The target is bacterial dTDP-4-dehydrorhamnose 3,5-epimerase.

Target sequence: MIFKEQKIKGVFLIEHEPFSDHRGKLERHFCAKEYEDAGINPRICQTNLSYNTCKGTLRGFHYQKPPNAECKTISCLKGEIYDIVVDLRGDSKTFMQWQSFTLGESQQSSLYLPGGCANAFLTIKDETVVLYYMSEFYAPDSYCGLRYDDPIFRFRWPENPAVLSEKDRNYPDFNRDGLK

Starting binder: MDEYSSSEEDEEDREFAQARYRQILNMVEGMSPEERAEYKASIRRFLERNEPYMESGSARGVEAYLFALLKEYAQ

Folding the sequences together gives this model.
């Protein structure tokens, strides 16, 4: 795998390097040794699959507060997503900055984000499947979110969301004290 | 460690906060007067919500410098 650090320190675009033959392809999606060699967290406590029926489905932004701040690896197994990562680390040189990524079947890439970063995605195609590797367990008391249209960030989405949960629609405007 | 290293780290943090602030000013220049007023109001609300955090001395580094610049902008 090829690990490309992004402008937000600790965020990586991971290229899988598939091997192809007449049967199809084989690609490595995870290797603990390659993660460690790249200086990122190889811990996987949970893997989650997100099945998104309709194009324009929004999920996020989601993150967990310390001590349950998780690192994530995000892959789009079927379809396509537009993913935004936001840096919520108060001691980061890129605090409150964000970057967007396109992930899909043709990109053959995963997105890694460290603890203290949040992500959201918007599905660009119907029947989109997203796979997460999580370095921490789901911890409801630490679970937090940002609204996709929070005015302080001025996020830029390729289209308006068509489908999102009431929870994701109704996160309050960002409050720094919520990151404690 | 000596004060010399601490002074260099503070200067770097100020530079990063100034660079971010310039990006915000450039974005604002592309807005309509109405959009600019709405964004400025959103910054005021953000600063008001976070006043206890800022006054407690919890904000440090880039965060502290950026909040001070945003406060100046939103006056």
């Amino acid at each position: 795998m090829i690990f490309k650090e992004q402008k937000i320190k600790g965020v990586f675009l991971i290229e899988h390097e598939p091997f192809s033959d007449h049967r199809g392809k084989l690609e490595r999606h995870f290797c603990a040794k390659e993660y460690e060699d790249a200086g990122i967290n190889p811990r996987i406590c949970q893997t989650n699959l997100s099945y998104n029926t309709c194009k324009g489905t929004l999920r996020g932004f989601h993150y967990q507060k310390p001590p349950n701040a998780e690192c994530k690896t995000i892959s789009c197994l079927k379809g396509e997503i537009y993913d935004i990562v936001v840096d919520l680390r108060g001691d980061s040189k890129t605090f409150m900055q964000w970057q967007s990524f396109t992930l899909g079947e043709s990109q053959q890439s995963s997105l890694y984000l460290p603890g203290g970063c949040a992500n959201a995605f918007l599905t660009i195609k119907d029947e989109t499947v997203v796979l997460y590797y999580m370095s921490e367990f789901y911890a409801p008391d630490s679970y937090c979110g940002l609204r996709y249209d929070d005015p302080i960030f001025r996020f830029r989405w390729p289209e308006n969301p068509a489908v999102l949960s009431e929870k994701d629609r109704n996160y309050p405007d960002f409050n720094r004290d919520g990151l404690k | 460690m000596d004060e010399y290293s601490s002074s260099e780290e503070d200067e770097e943090d100020r530079e990063f906060a100034q660079a971010r602030y310039r990006q915000i000013l450039n974005m604002v220049e592309g807005m309509s007067p109405e959009e600019r007023a709405e964004y400025k109001a959103s910054i005021r609300r953000f600063l008001e919500r976070n006043e206890p955090y800022m006054e407690s001395g919890s904000a440090r580094g880039v965060e502290a410098y950026l909040f001070a610049l945003l406060k100046e902008y939103a006056q």

Every structure and every change in binding described here is predicted by computation, not measured.

Problem 1. The starting binder is the first template, meaning the best design so far. What does the replacement S42F do in its helix 2?

Solution. Predicted affinity falls sharply. Binder S42 rests against target P151, whereas the mutant cannot be placed reliably on the target. The phenyl ring is probably too large for this spot.

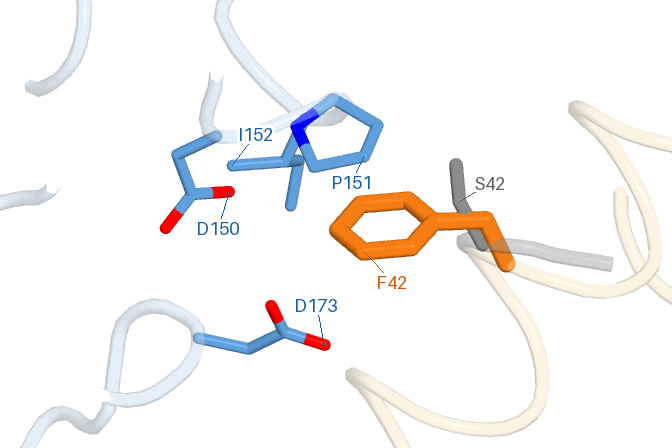
S42F near target D150, P151, I152 and D173, with the old side chain gray, the new one orange and target residues blue. Each close-up shows one of several predicted models, with close polar atoms joined by dashes; the description keeps to bonds found in a majority of the models.

Problem 2. How does R20Q+Y39W+E63D, one replacement in each helix, fare?

Solution. It is expected to be a much weaker binder. In the template, R20 touches target Q97, Y39 touches target R154, and E63 forms a salt bridge with target R176. The mutant has no dependable bound structure, and the three effects cannot be separated.

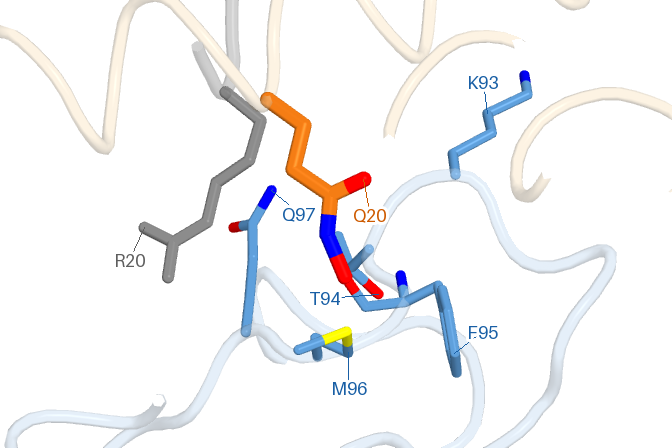
R20Q beside target residues K93 to Q97.

Problem 3. What follows from S42A?

Solution. Predicted affinity rises, and this mutant becomes the template. Like serine, alanine lies against target P151. A small nonpolar side chain plausibly suits the proline ring better than a hydroxyl does.

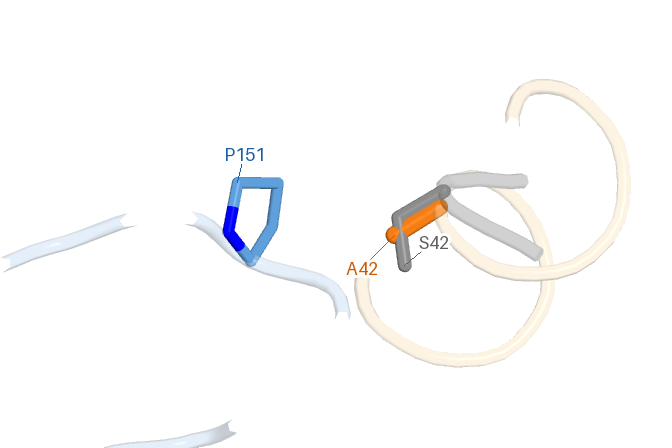
S42A with target P151.

Problem 4. What does R49W do in helix 2?

Solution. It is predicted to weaken binding. Binder R49 makes a salt bridge with target D173 and a hydrogen bond to the backbone of target F174. Tryptophan touches target D173 and N175 and bonds to the D173 backbone, but cannot pair charges. The salt bridge from binder D13 to target K93 also disappears.

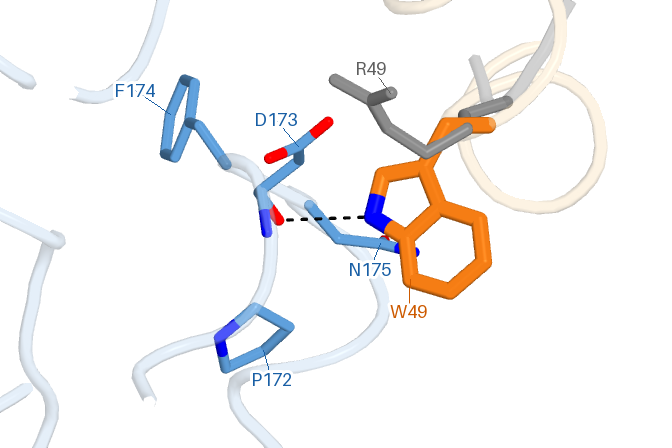
R49W beside target residues P172 to N175.

Problem 5. How does R20L in helix 1 compare with the template?

Solution. Predicted affinity falls. Leucine keeps arginine's contact with target Q97 and adds target T94, while binder Q23 gains a hydrogen bond to Q97. Binder E63 loses its close packing against target R176, but these mixed changes do not clearly explain the decline.

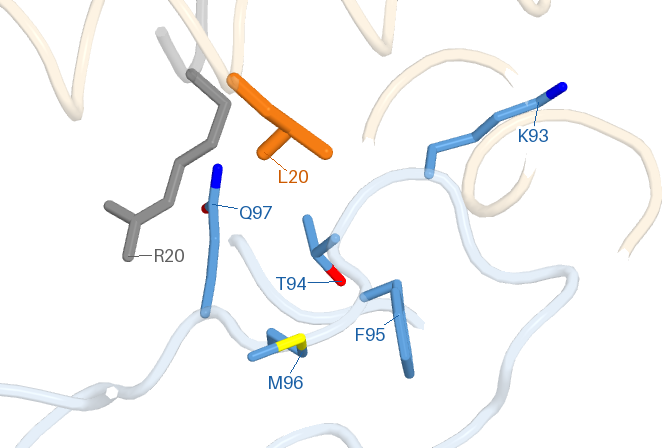
R20L alongside target residues K93 to Q97.

Problem 6. What is the effect of R49K?

Solution. A weaker binder is expected. Lysine keeps the positive charge but only grazes target D173 and N175, without arginine's salt bridge or backbone hydrogen bond. Charge alone seems insufficient to reproduce those contacts.

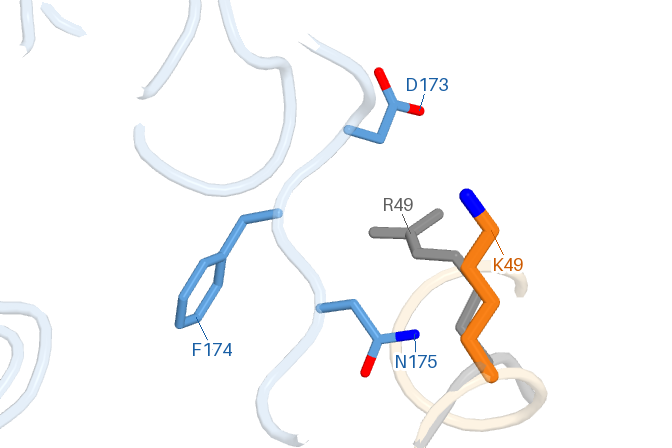
R49K with target D173, F174 and N175.

Problem 7. What happens with F16D+R20L+V62I, in helices 1 and 3?

Solution. Predicted affinity rises greatly, and this mutant, which retains A42, becomes the template. Binder D16 touches target K93 as phenylalanine did, and may suit its positive charge better. L20 spreads across target K93, T94 and Q97, while I62 meets target D91 and S92 where valine met K93.

Elsewhere, binder E63 gains a backbone-to-backbone hydrogen bond with target G90, L66 reaches target F95, and F67 reaches target R176. Binder D13 loses its salt bridge, and E63 its packing against target R176. Since R20L alone was unfavorable, the gain presumably needs at least one of its companions.

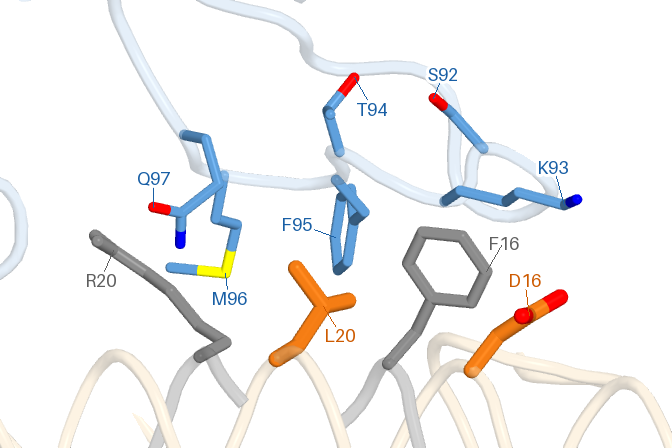
R20L and F16D beside target residues S92 to Q97.

Problem 8. What does R60S do in a binder loop?

Solution. Predicted affinity is essentially unchanged, so the template keeps R60. Arginine only brushes target G90, whereas serine hydrogen-bonds to its backbone and touches target D91. Binder E63 loses its own backbone bond to G90, so the changes may cancel.

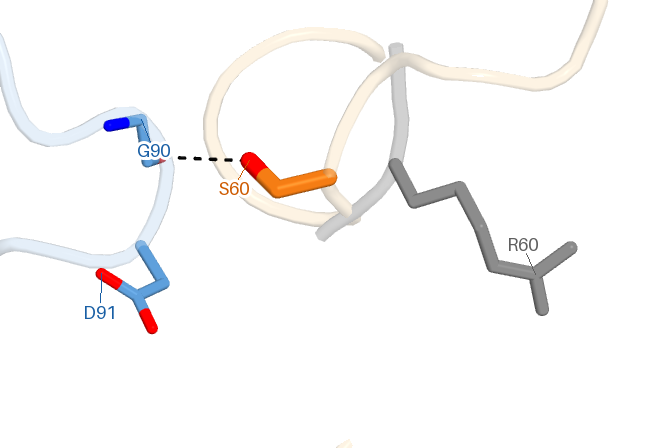
R60S with target G90 and D91.

Problem 9. How does L20Y fare?

Solution. It is predicted to weaken binding greatly. Tyrosine keeps target Q97 and bonds to the backbone of target M96, but gives up leucine's contacts with target K93 and T94. Binder Y39 loses target I152, I62 loses target D91, and E63 loses its backbone bond to target G90. The larger ring may shift the whole binder.

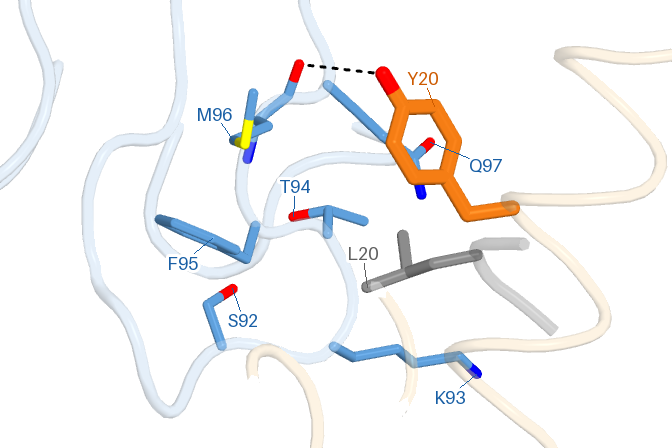
L20Y near target residues S92 to Q97.

Problem 10. What comes of L20R+S56A+E63Q?

Solution. Predicted affinity drops steeply. Binder R20, like tyrosine, leaves target K93 and T94 for the M96 backbone. Binder Q63 has a hydrogen bond to target R176 in place of the salt bridge, and position 56 makes no lasting contact either way. Binder I62 and L66 also lose their earlier partners. Positions 20 and 63 are the likelier causes, though neither is isolated.

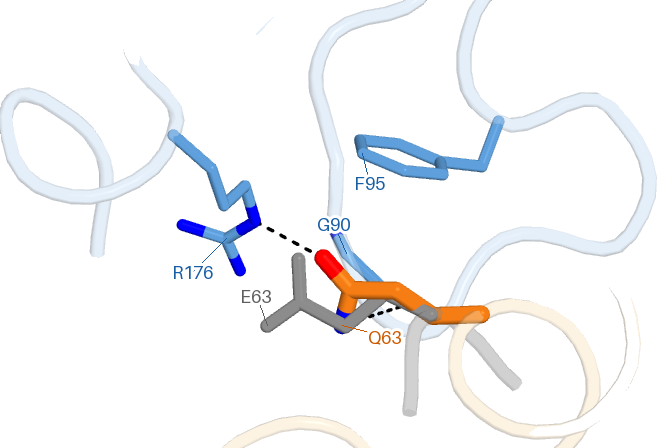
E63Q among target G90, F95 and R176.

Problem 11. What does R49K do on the present template?

Solution. Predicted affinity holds about level, and R49 stays. Lysine again lacks the salt bridge, but now bonds to the backbone of target D173 and rests against target N175, which may compensate. The same replacement can behave differently on different templates.

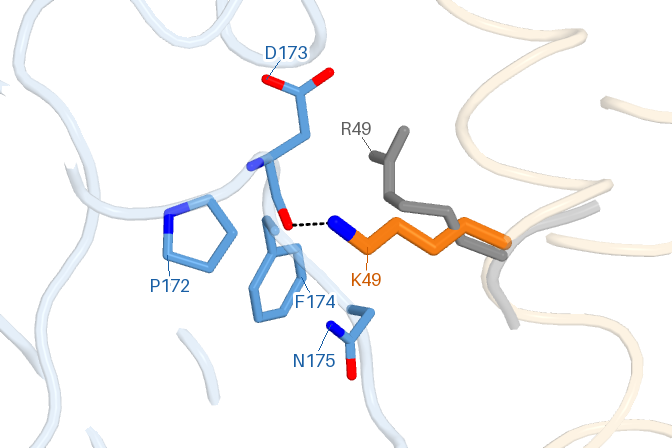
R49K near target residues P172 to N175.

Problem 12. And what about R49E?

Solution. This mutant is expected to be a weaker binder. Arginine's contacts give way to a hydrogen bond from the glutamate's backbone to target N175. A negative charge near target D173 is probably unfavorable.

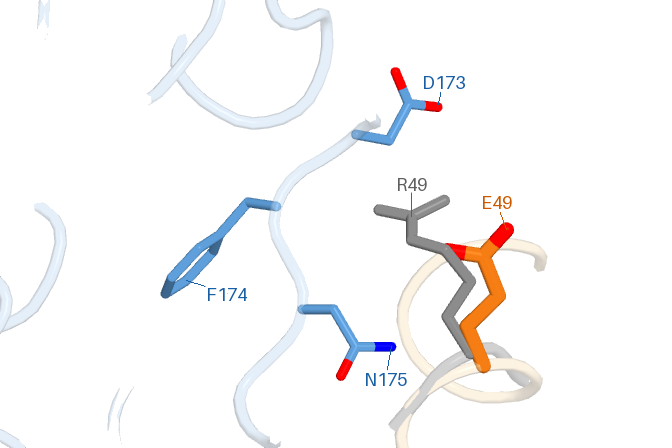
R49E with target D173, F174 and N175.

Problem 13. How does N50S+E63S+L66M compare?

Solution. Predicted affinity falls a long way. In the template, N50 bonds to the backbone of target R176, E63 pairs with that arginine's charge, and L66 lies against target F95. The mutant settles into no credible complex. The serines may be too short to hold target R176, but L66M could also contribute.

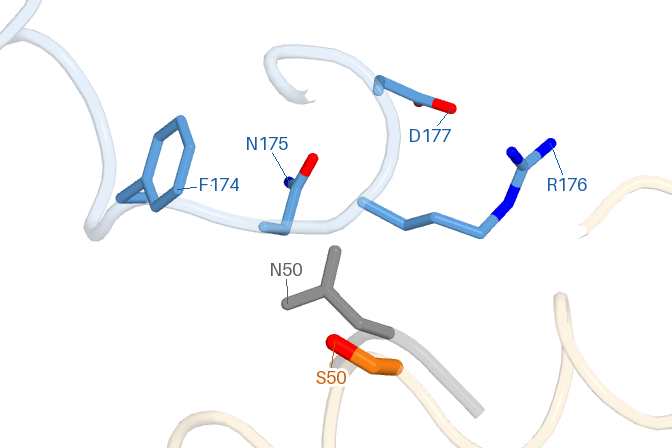
N50S beside target residues F174 to D177.

Problem 14. What does F67S do in helix 3?

Solution. It is predicted to weaken binding severely. Binder F67 sits against target F95 and R176, and with serine the binder's placement becomes uncertain. Removing the ring probably strips away important packing surface.

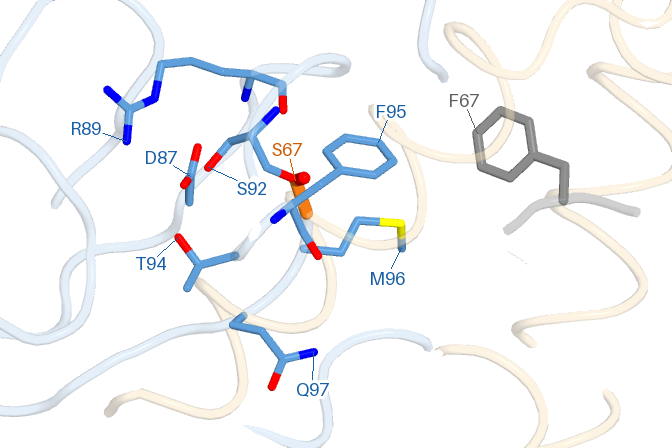
F67S, overlaid on the template's pose, near target T94, F95 and M96.

Problem 15. What is the effect of A42F?

Solution. A far weaker binder is expected. Binder A42 fits against target P151, and phenylalanine again yields no trustworthy bound arrangement. The same result on two templates suggests that space here is tight.

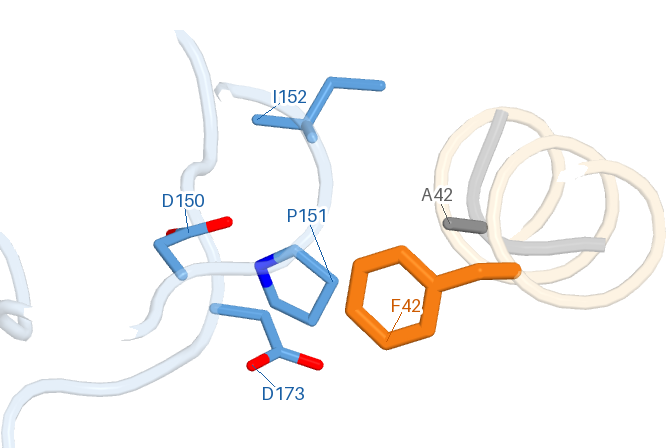
A42F near target D150, P151, I152 and D173.

Problem 16. How does F67M fare?

Solution. Predicted affinity falls sharply, and no reliable complex emerges. Methionine is hydrophobic, yet apparently cannot stand in for the ring against target F95 and R176. Together with F67S, this suggests that a flat aromatic shape matters.

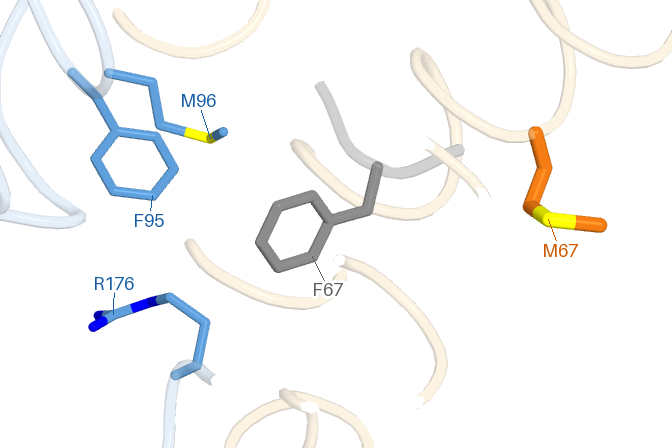
F67M, overlaid on the template's pose, with target F95, M96 and R176.

Problem 17. What happens with L20Y+F46W+I62Q?

Solution. The combination is predicted to weaken binding greatly. In the template, F46 nestles among target M96, I152 and F174, while L20 and I62 meet the target loop around S92 and K93. The mutant's position is too uncertain to reveal new contacts. L20Y is very unfavorable alone, so little can be inferred about the other two.

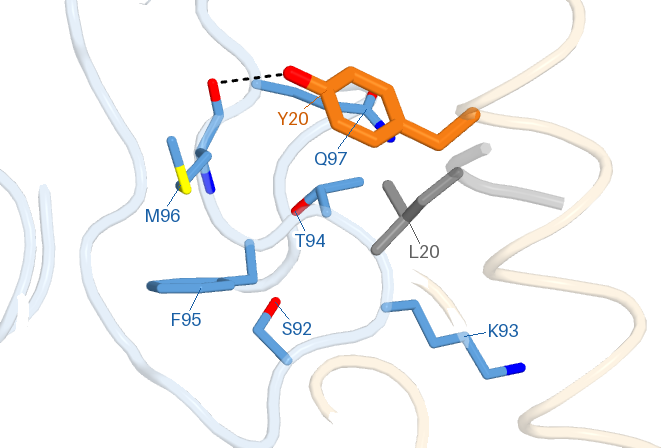
L20Y alongside target residues S92 to Q97.

Problem 18. What does Y53Q do in helix 2?

Solution. Predicted affinity falls. Binder Y53 both lies against target R176 and hydrogen-bonds to it. Glutamine keeps the contact but not the bond, which may explain the decline, even though binder E63 now presses against that arginine.

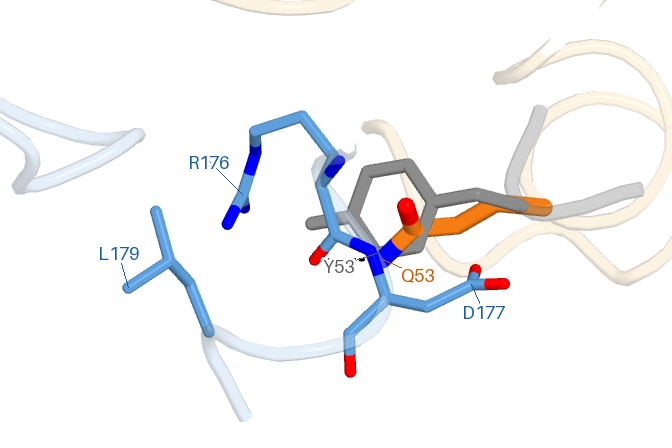
Y53Q with target R176, D177 and L179.

The best design overall is mutant 7, which carries F16D+R20L+S42A+V62I and is expected to be a much stronger binder than the starting design.

Final sequence: MDEYSSSEEDEEDREDAQALYRQILNMVEGMSPEERAEYKAAIRRFLERNEPYMESGSARGIEAYLFALLKEYAQ

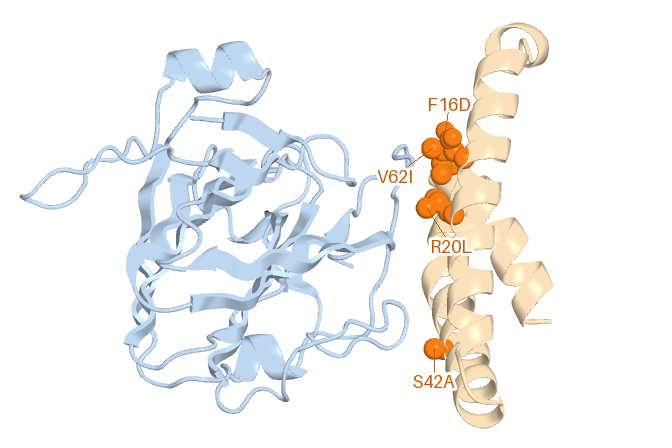
The final complex, with the target pale blue, the binder pale orange and the side chains that differ from the start as orange spheres.

The predictions favor a binder that covers this largely loop-built site with well-fitted nonpolar side chains. Binder F46 meets target M96, I152 and F174, while L66 and an aromatic F67 cover target F95. Position 42 does best with a small alanine against target P151. D16, L20 and I62 are favored as a set along target D91 to Q97, although leucine alone does not help.

Polar contacts complete the modelled interface. Binder N50, Y53 and an acidic E63 surround target R176, and binder E35 pairs with target R154, though E35 is never varied. Opposite target D173, the predictions favor arginine at binder position 49, with lysine tolerated only on the later template. They argue against phenylalanine at 42, tyrosine at 20, tryptophan or glutamate at 49, and giving up the aromatic rings at 53 and 67.